# Design review: a minibinder against a Staphylococcus aureus CBS-domain protein

The target was a cytosolic protein containing multiple CBS domains, from Staphylococcus aureus.

Target sequence: MVATIDRVGTVRIEKRNRNEIEHLTFNEIVNIIDGQVLGGNKGITKMVSKFAIGAMELKDILKYIGPKTLLIVGNREDVQIEALKRGTAILITGGFKPSNKVIDFANEHDLPVLSSSYDTFLVANIINKHFLIRKYEKIS

Starting binder sequence: QLSGLSPEDYARFIEAFNRLFNAVMDGDEKTKREALAEALKFKDNPEAMRFLLNFLRAEAEAQ

The two are predicted to dock like this:
Amino acid sequence: MVATIDRVGTVRIEKRNRNEIEHLTFNEIVNIIDGQVLGGNKGITKMVSKFAIGAMELKDILKYIGPKTLLIVGNREDVQIEALKRGTAILITGGFKPSNKVIDFANEHDLPVLSSSYDTFLVANIINKHFLIRKYEKIS
Amino acid sequence: QLSGLSPEDYARFIEAFNRLFNAVMDGDEKTKREALAEALKFKDNPEAMRFLLNFLRAEAEAQ
């Protein structure tokens, strides 16, 4: 056991015990969900550190938007654009197609725009399952 | 969408799930327990419960 005393002790101990979690690239995610890359191809080799389902109002999504996040969204262009403007890659579910404006912005900034025909919760479950399997395979 | 939830409850469940998902990625056990407890408030919704059960099953199987 490795433990240190700090201001966030419990979190630090747990992170050391499980912090060797291997993150997924956008390319690995698109393969896991049997999806497509619609834009931002140059960025698909980067790592994803956070996921967020953006199925609430934009004002509530803002705390999840940022670099190294994959925002899982549907057909709401205002959310897609705001995420991209803040450096957030997006995964569009339900078979919806983004506008050329979204694709052009993604390509200009190398921000992945992924798509899947699966609905949001199925996609999230698939990603979660694969992430957890990788996590515990590394420990064992 | 989770059928049978008000828009407000749907947003609360999604927020709890987002916290849970990221806590797993960060290895943050305290936040994971708190987020799971919050998400379980929606266990009477069949779709929400299926989503949470898949999460719990995946973690148990991965150990």

All structures and binding outcomes here were predicted by computation, and none was measured.

## 1. D28A and A62H

The predicted outcome of D28A with A62H was a loss of binding. Binder A62, in helix 3, had rested against target L132 and Y136. The larger histidine met target L132 and I133 instead, and binder Q63 also left Y136. Position 28 had no lasting contact in either form, so lost packing on target Y136 was a plausible cause. The starting design remained the template, the running best on which each candidate was built.

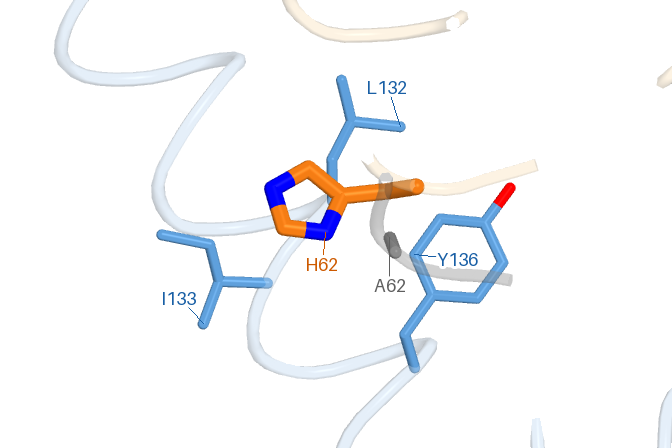
A62H beside target L132, I133 and Y136, with the old side chain gray, the new one orange and target residues blue. Here and below, any dashes link polar atoms that lie close in one sampled model; the text counts only contacts that most of the models share.

## 2. F17W, M25A, F55I and E59R

Together, F17W, M25A, F55I and E59R weakened predicted binding. In a shifted pose, binder W17 added target A124, but A25 touched target I21 in place of F51 and F131. Binder I55 only grazed target N128, and R59 lacked the glutamate's hydrogen bond to target Y136. These losses probably outweighed the gains, and the template stood.

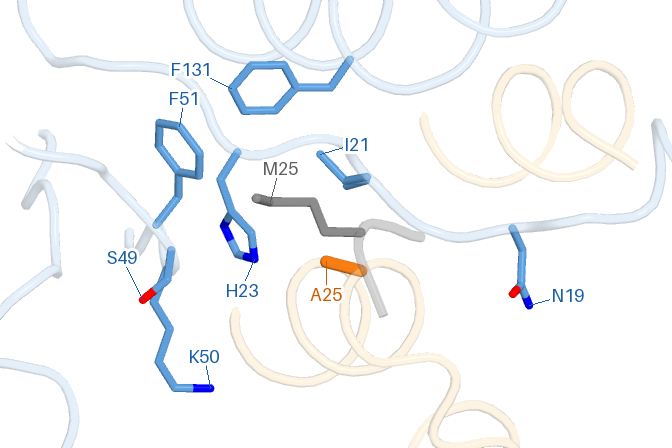
M25A with nearby target residues, including I21, F51 and F131.

## 3. N18L and E29F

N18L with E29F appeared to impair modelled binding. Binder N18, in helix 1, had hydrogen-bonded to the backbone of target I53, which a leucine side chain cannot do, while binder E29 had made no regular contact. The candidate could not be placed reliably on the target, so blaming the missing bond was only an inference. Neither replacement was kept.

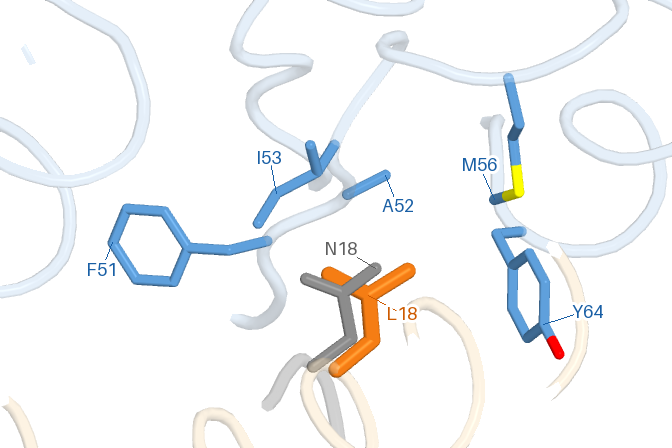
N18L near target A52, I53 and Y64.

## 4. L2M and A62Q

Introducing L2M and A62Q left the binder's predicted affinity about the same. Binder M2 lay against target F121 as the similarly hydrophobic leucine had. Binder Q62 kept target Y136 but gave up L132. Elsewhere, binder Q63 lost target Y136 and binder F17 gained target A124. The template was unchanged.

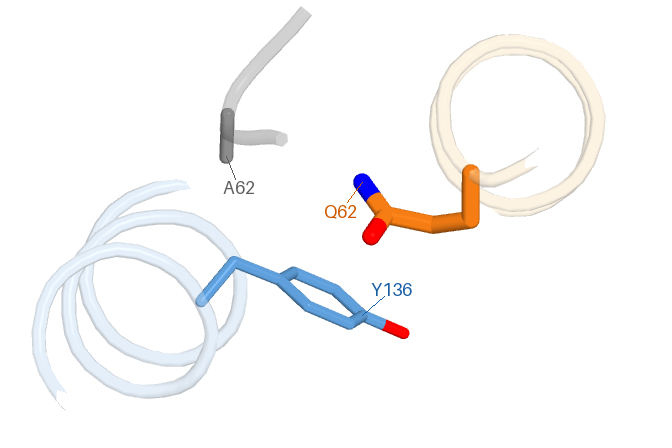
A62Q beside target Y136, with the old binder laid onto the new pose.

## 5. D26W

The computed outcome of D26W was no real change in binding. Binder D26 had no stable partner, whereas tryptophan reached target K50 and Y64 and hydrogen-bonded to the target F51 backbone. The binder also moved, drawing its Y10 off target A55 and its I14 off target I53 and M56. Gains at one end of helix 1 seemed to cancel losses at the other, and D26 was retained.

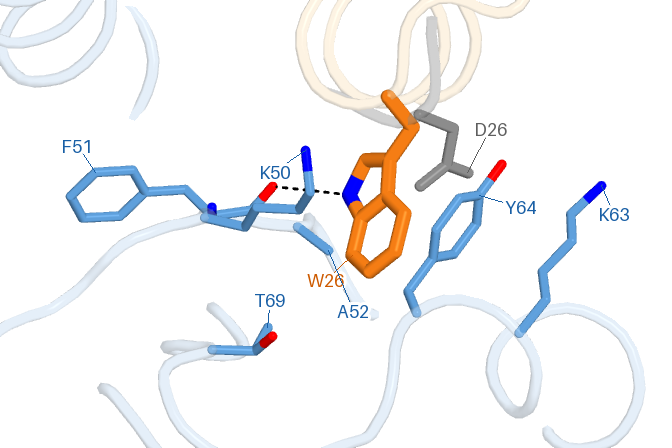
D26W near target K50, F51 and Y64, with the old binder laid onto the new pose.

## 6. L2P, V24L, A39L and E59Y

L2P, V24L, A39L and E59Y jointly weakened predicted binding. Binder L2 had touched target F121, V24 had met target L132, and E59 had hydrogen-bonded to target Y136. Binder A39 had no persistent contact. No dependable pose emerged, so the contacts could not explain the result. The candidate was dropped.

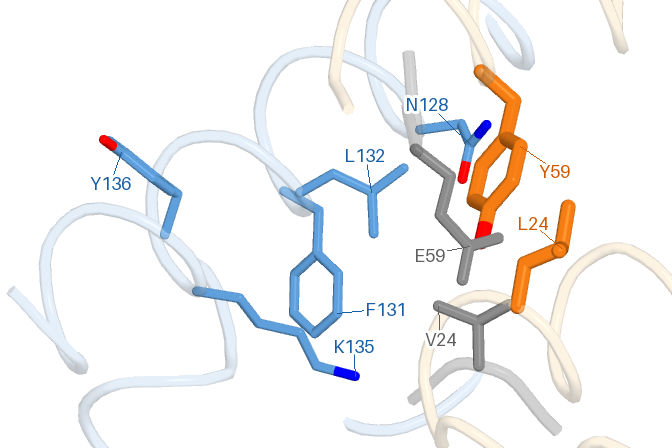
V24L and E59Y near target L132, K135 and Y136.

## 7. E15D and V24I

E15D with V24I appeared to improve binding in the prediction. Binder D15 preserved the salt bridge to target K63 and added hydrogen bonding with target Y64, suggesting that the shorter acid fitted this polar spot better. Binder I24 stayed on target L132 with a little more hydrophobic bulk, and binder F21 and F55 gained contacts along the target helix at A124, N125 and N128. Neither replacement was tested alone, and both entered the template.

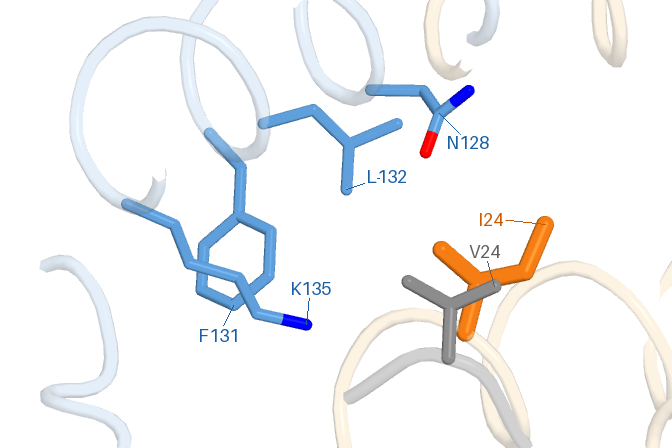
V24I among target N128, F131, L132 and K135.

## 8. N18D and E59R

Introducing N18D and E59R sharply lowered predicted affinity. Binder E59 had only brushed target L132 and Y136, whereas binder N18 had bonded to the target I53 backbone. Aspartate lacks the amide's hydrogen-bond donor and carries a charge that is costly to bury. That made N18D the likelier cause, although no trustworthy pose was available to check it. The template was retained.

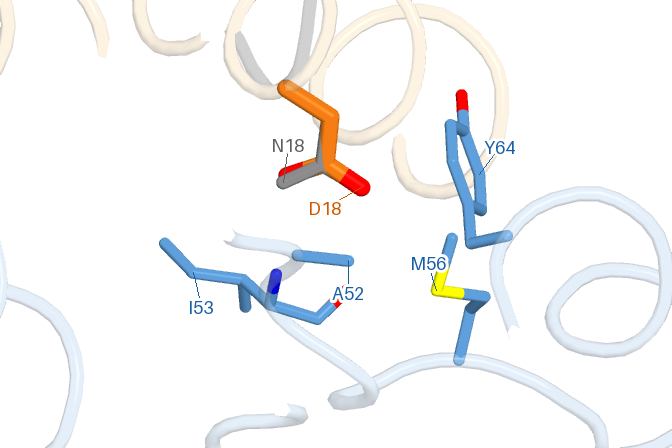
N18D near target A52, I53, M56 and Y64, with the variant laid onto the earlier design's pose.

## 9. F21N

The predicted outcome of F21N was a large gain in binding. Binder F21 had lain against target F51, A124, I127 and N128. The much smaller asparagine still touched target F51 and hydrogen-bonded to its backbone, a role that binder N22 gave up. Binder Y10, F17 and R19 gained packing on target F121, F51 and Y64, respectively. An amide able to pair with the strand's backbone apparently suited this site better than a bulky ring. This candidate became the template.

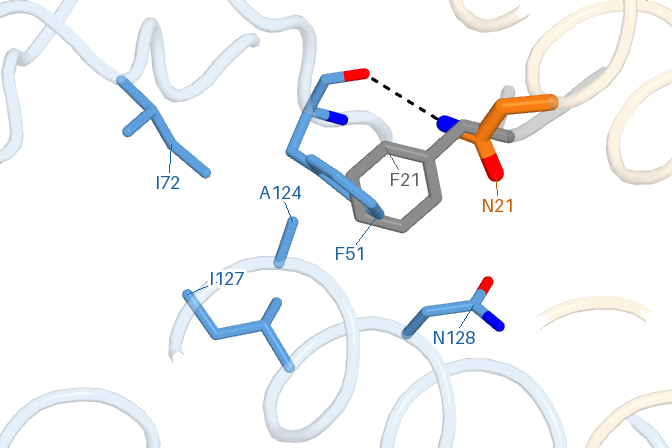
F21N among target F51, I72, A124, I127 and N128.

## 10. A11L, I14M, N21V and N22W

A11L, I14M, N21V and N22W greatly weakened modelled binding. Binder L11 added target D60, M14 kept the isoleucine's partners, and W22 engaged target K50, Y64 and the F51 backbone. Binder V21, however, could not make the asparagine's hydrogen bond, and binder F17 came off target F51. Losing the amide was a reasonable suspect, though its effect was not isolated. None of the replacements was adopted.

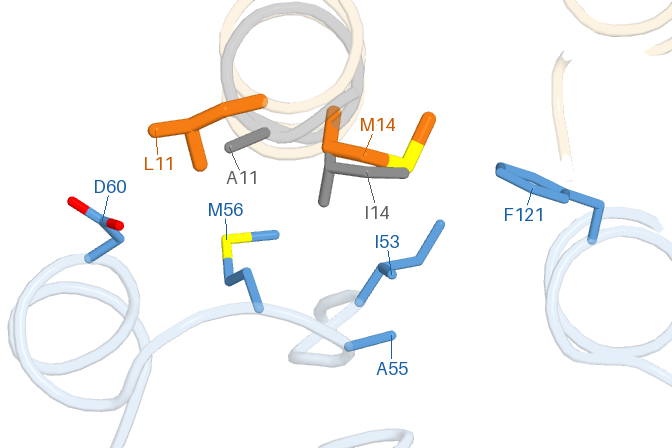
I14M and A11L near target I53, M56, D60 and F121.

## 11. A11T, I14T, D15M and D26P

A11T, I14T, D15M and D26P appeared to impair computed binding. The pose moved, with binder T11 still on target M56 but T14 off target F121. Binder M15 lost the salt bridge to target K63 and the bonding with Y64. Binder P26 removed a salt bridge that D26 had by then formed with target K50, and may also have strained the helix. Lost charge pairing probably contributed, and the template stayed.

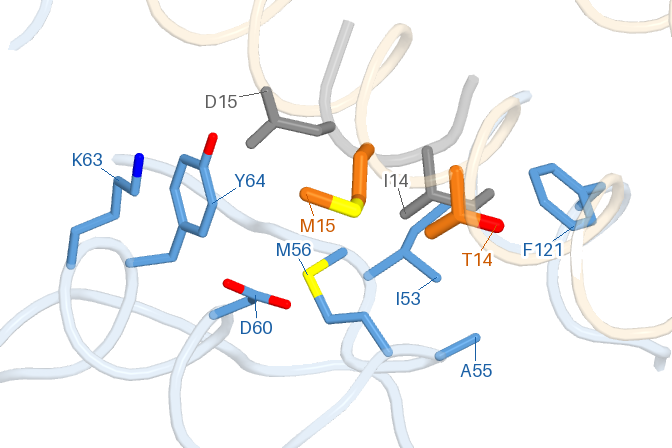
I14T and D15M near target M56, K63, Y64 and F121.

## 12. F17L and N18L

Introducing F17L and N18L lowered the expected affinity by a wide margin. Binder F17 had covered target F51 and I53, next to the bond from binder N18 to the target backbone. Like the earlier candidates lacking N18, this one had no convincing placement, which pointed to the asparagine without clearing F17L. It was set aside.

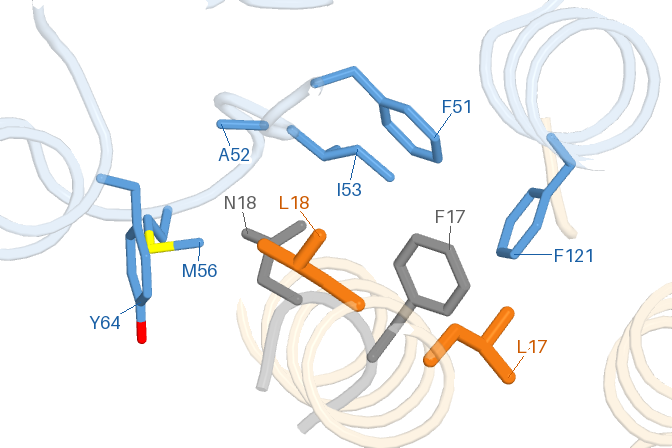
N18L and F17L near target F51, A52, I53 and Y64.

## 13. Y10N, N22Y, G27D and F55L

The modelled outcome of Y10N, N22Y, G27D and F55L was a gain in binding. Where binder N22 had only skimmed the surface, tyrosine lay across target K50, A52 and Y64 and hydrogen-bonded to the Y64 backbone. Binder D27, in a loop, formed a new salt bridge with target K135. Binder L55 kept target N128, while N10 largely released target A55 and F121. Binder N21 and N54 also gained hydrogen bonds to target N128 and N125, respectively. The ring and the acid were plausible contributors, but credit could not be divided, and the whole set joined the template.

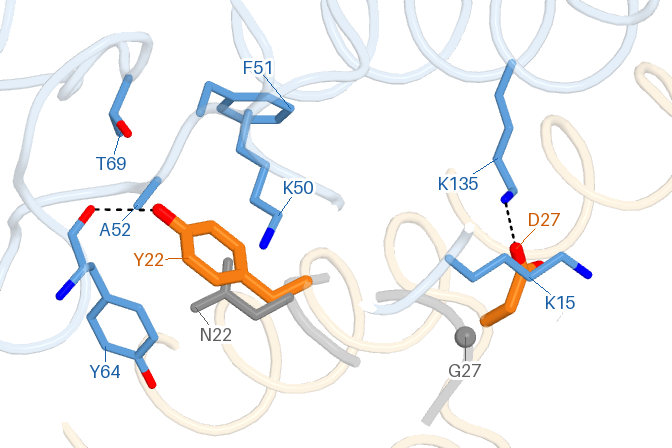
N22Y and G27D near target K50, A52, Y64 and K135.

## 14. N21S

N21S severely weakened predicted binding. Binder N21 had linked the target F51 backbone to target N128, and serine kept only the bond to N128. Binder F17 also lost target F51, and D15 loosened its hold on target Y64. Polarity alone seemed insufficient, perhaps because serine was too short to reach both strand and helix. The template kept N21.

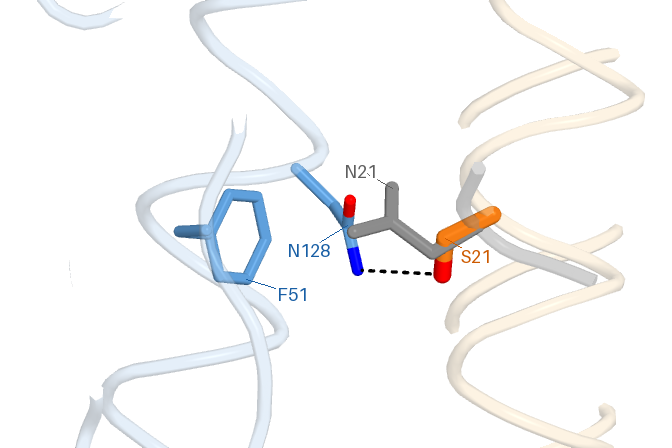
N21S with target F51 and N128.

## 15. R19Q and Q63F

R19Q with Q63F appeared to impair predicted binding heavily. Binder F63 still lay on target Y136 but could not hydrogen-bond to it as glutamine had. Binder Q19 exchanged packing on target Y64 for a hydrogen bond. Binder F17 and N21 lost their packing and bonding with target F51, and binder Y22 left target A52. The contacts did not reveal which replacement caused this wider loosening, and neither was carried forward.

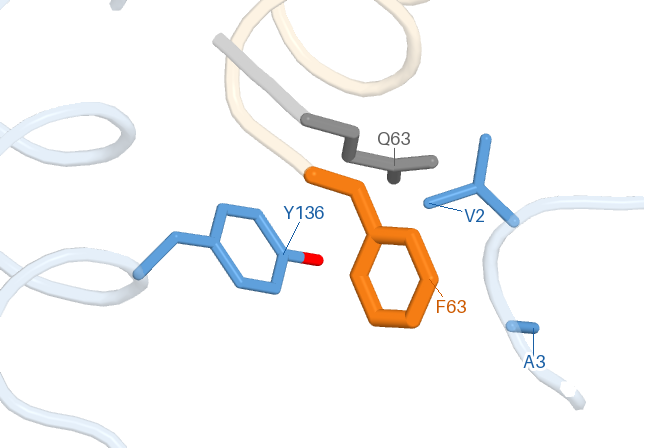
Q63F near target V2, A3 and Y136.

## 16. I24V, D27N, F51V and N54H

Introducing I24V, D27N, F51V and N54H greatly lowered computed affinity. Binder F51 had spanned target I53, F121, A124 and N125, but valine reached only F121. Binder N27 reduced the salt bridge with target K135 to a hydrogen bond, and H54 no longer bonded to target N125. A backbone hydrogen bond between binder V24 and target K135 apparently could not offset the thinner packing and lost charge. The template was unchanged.

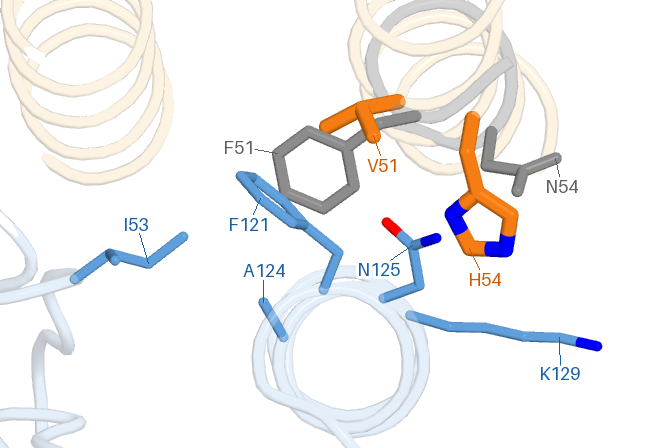
Binder F51V and N54H near target I53, F121, A124 and N125.

## The resulting design

The best design was candidate 13, which was predicted to bind far better than the start. It carried Y10N, E15D, F21N, N22Y, V24I, G27D and F55L.

Final binder sequence: QLSGLSPEDNARFIDAFNRLNYAIMDDDEKTKREALAEALKFKDNPEAMRFLLNLLRAEAEAQ

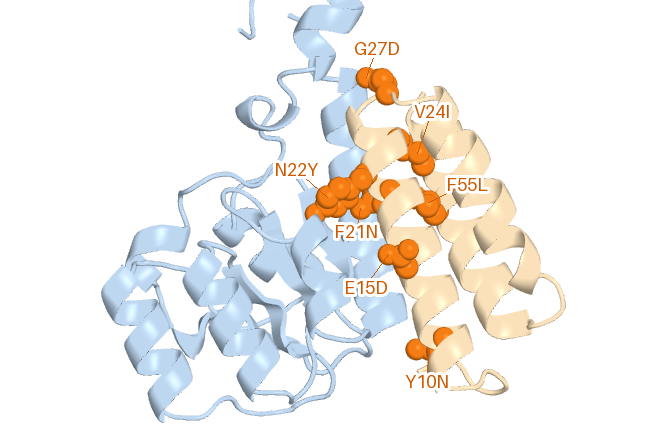
The final complex, with the target pale blue, the binder pale orange and side chains that differ from the start as orange spheres.

## What this target wanted from a binder

Above all, the predictions favored asparagines on helix 1 that hydrogen-bonded to the backbone of the target strand at F51 and I53. The evidence was firmest at binder position 21, where asparagine far outperformed both phenylalanine and serine in single replacements. Binder N18 looked similarly important, although it was never changed alone.

Around these amides, the favored design placed hydrophobic binder I14, F17 and F51 on the patch formed by target F51, I53, M56 and F121, with binder Y22 across target K50, A52 and Y64. Acidic binder D15, D26 and D27 paired with target K63, K50 and K135, respectively. The amides of binder N54 and Q63 bonded to target N125 and Y136. Support for these features came mostly from contacts and grouped replacements, and was less certain.

Added bulk was no help in itself, since tryptophan at binder position 26 merely traded contacts. The predictions argued against replacing binder N18 or N21, shrinking binder F51, or stripping the acids that faced the target's lysines. They also disfavored changes that pulled binder F17 off target F51, a loss that recurred among candidates predicted to bind far worse.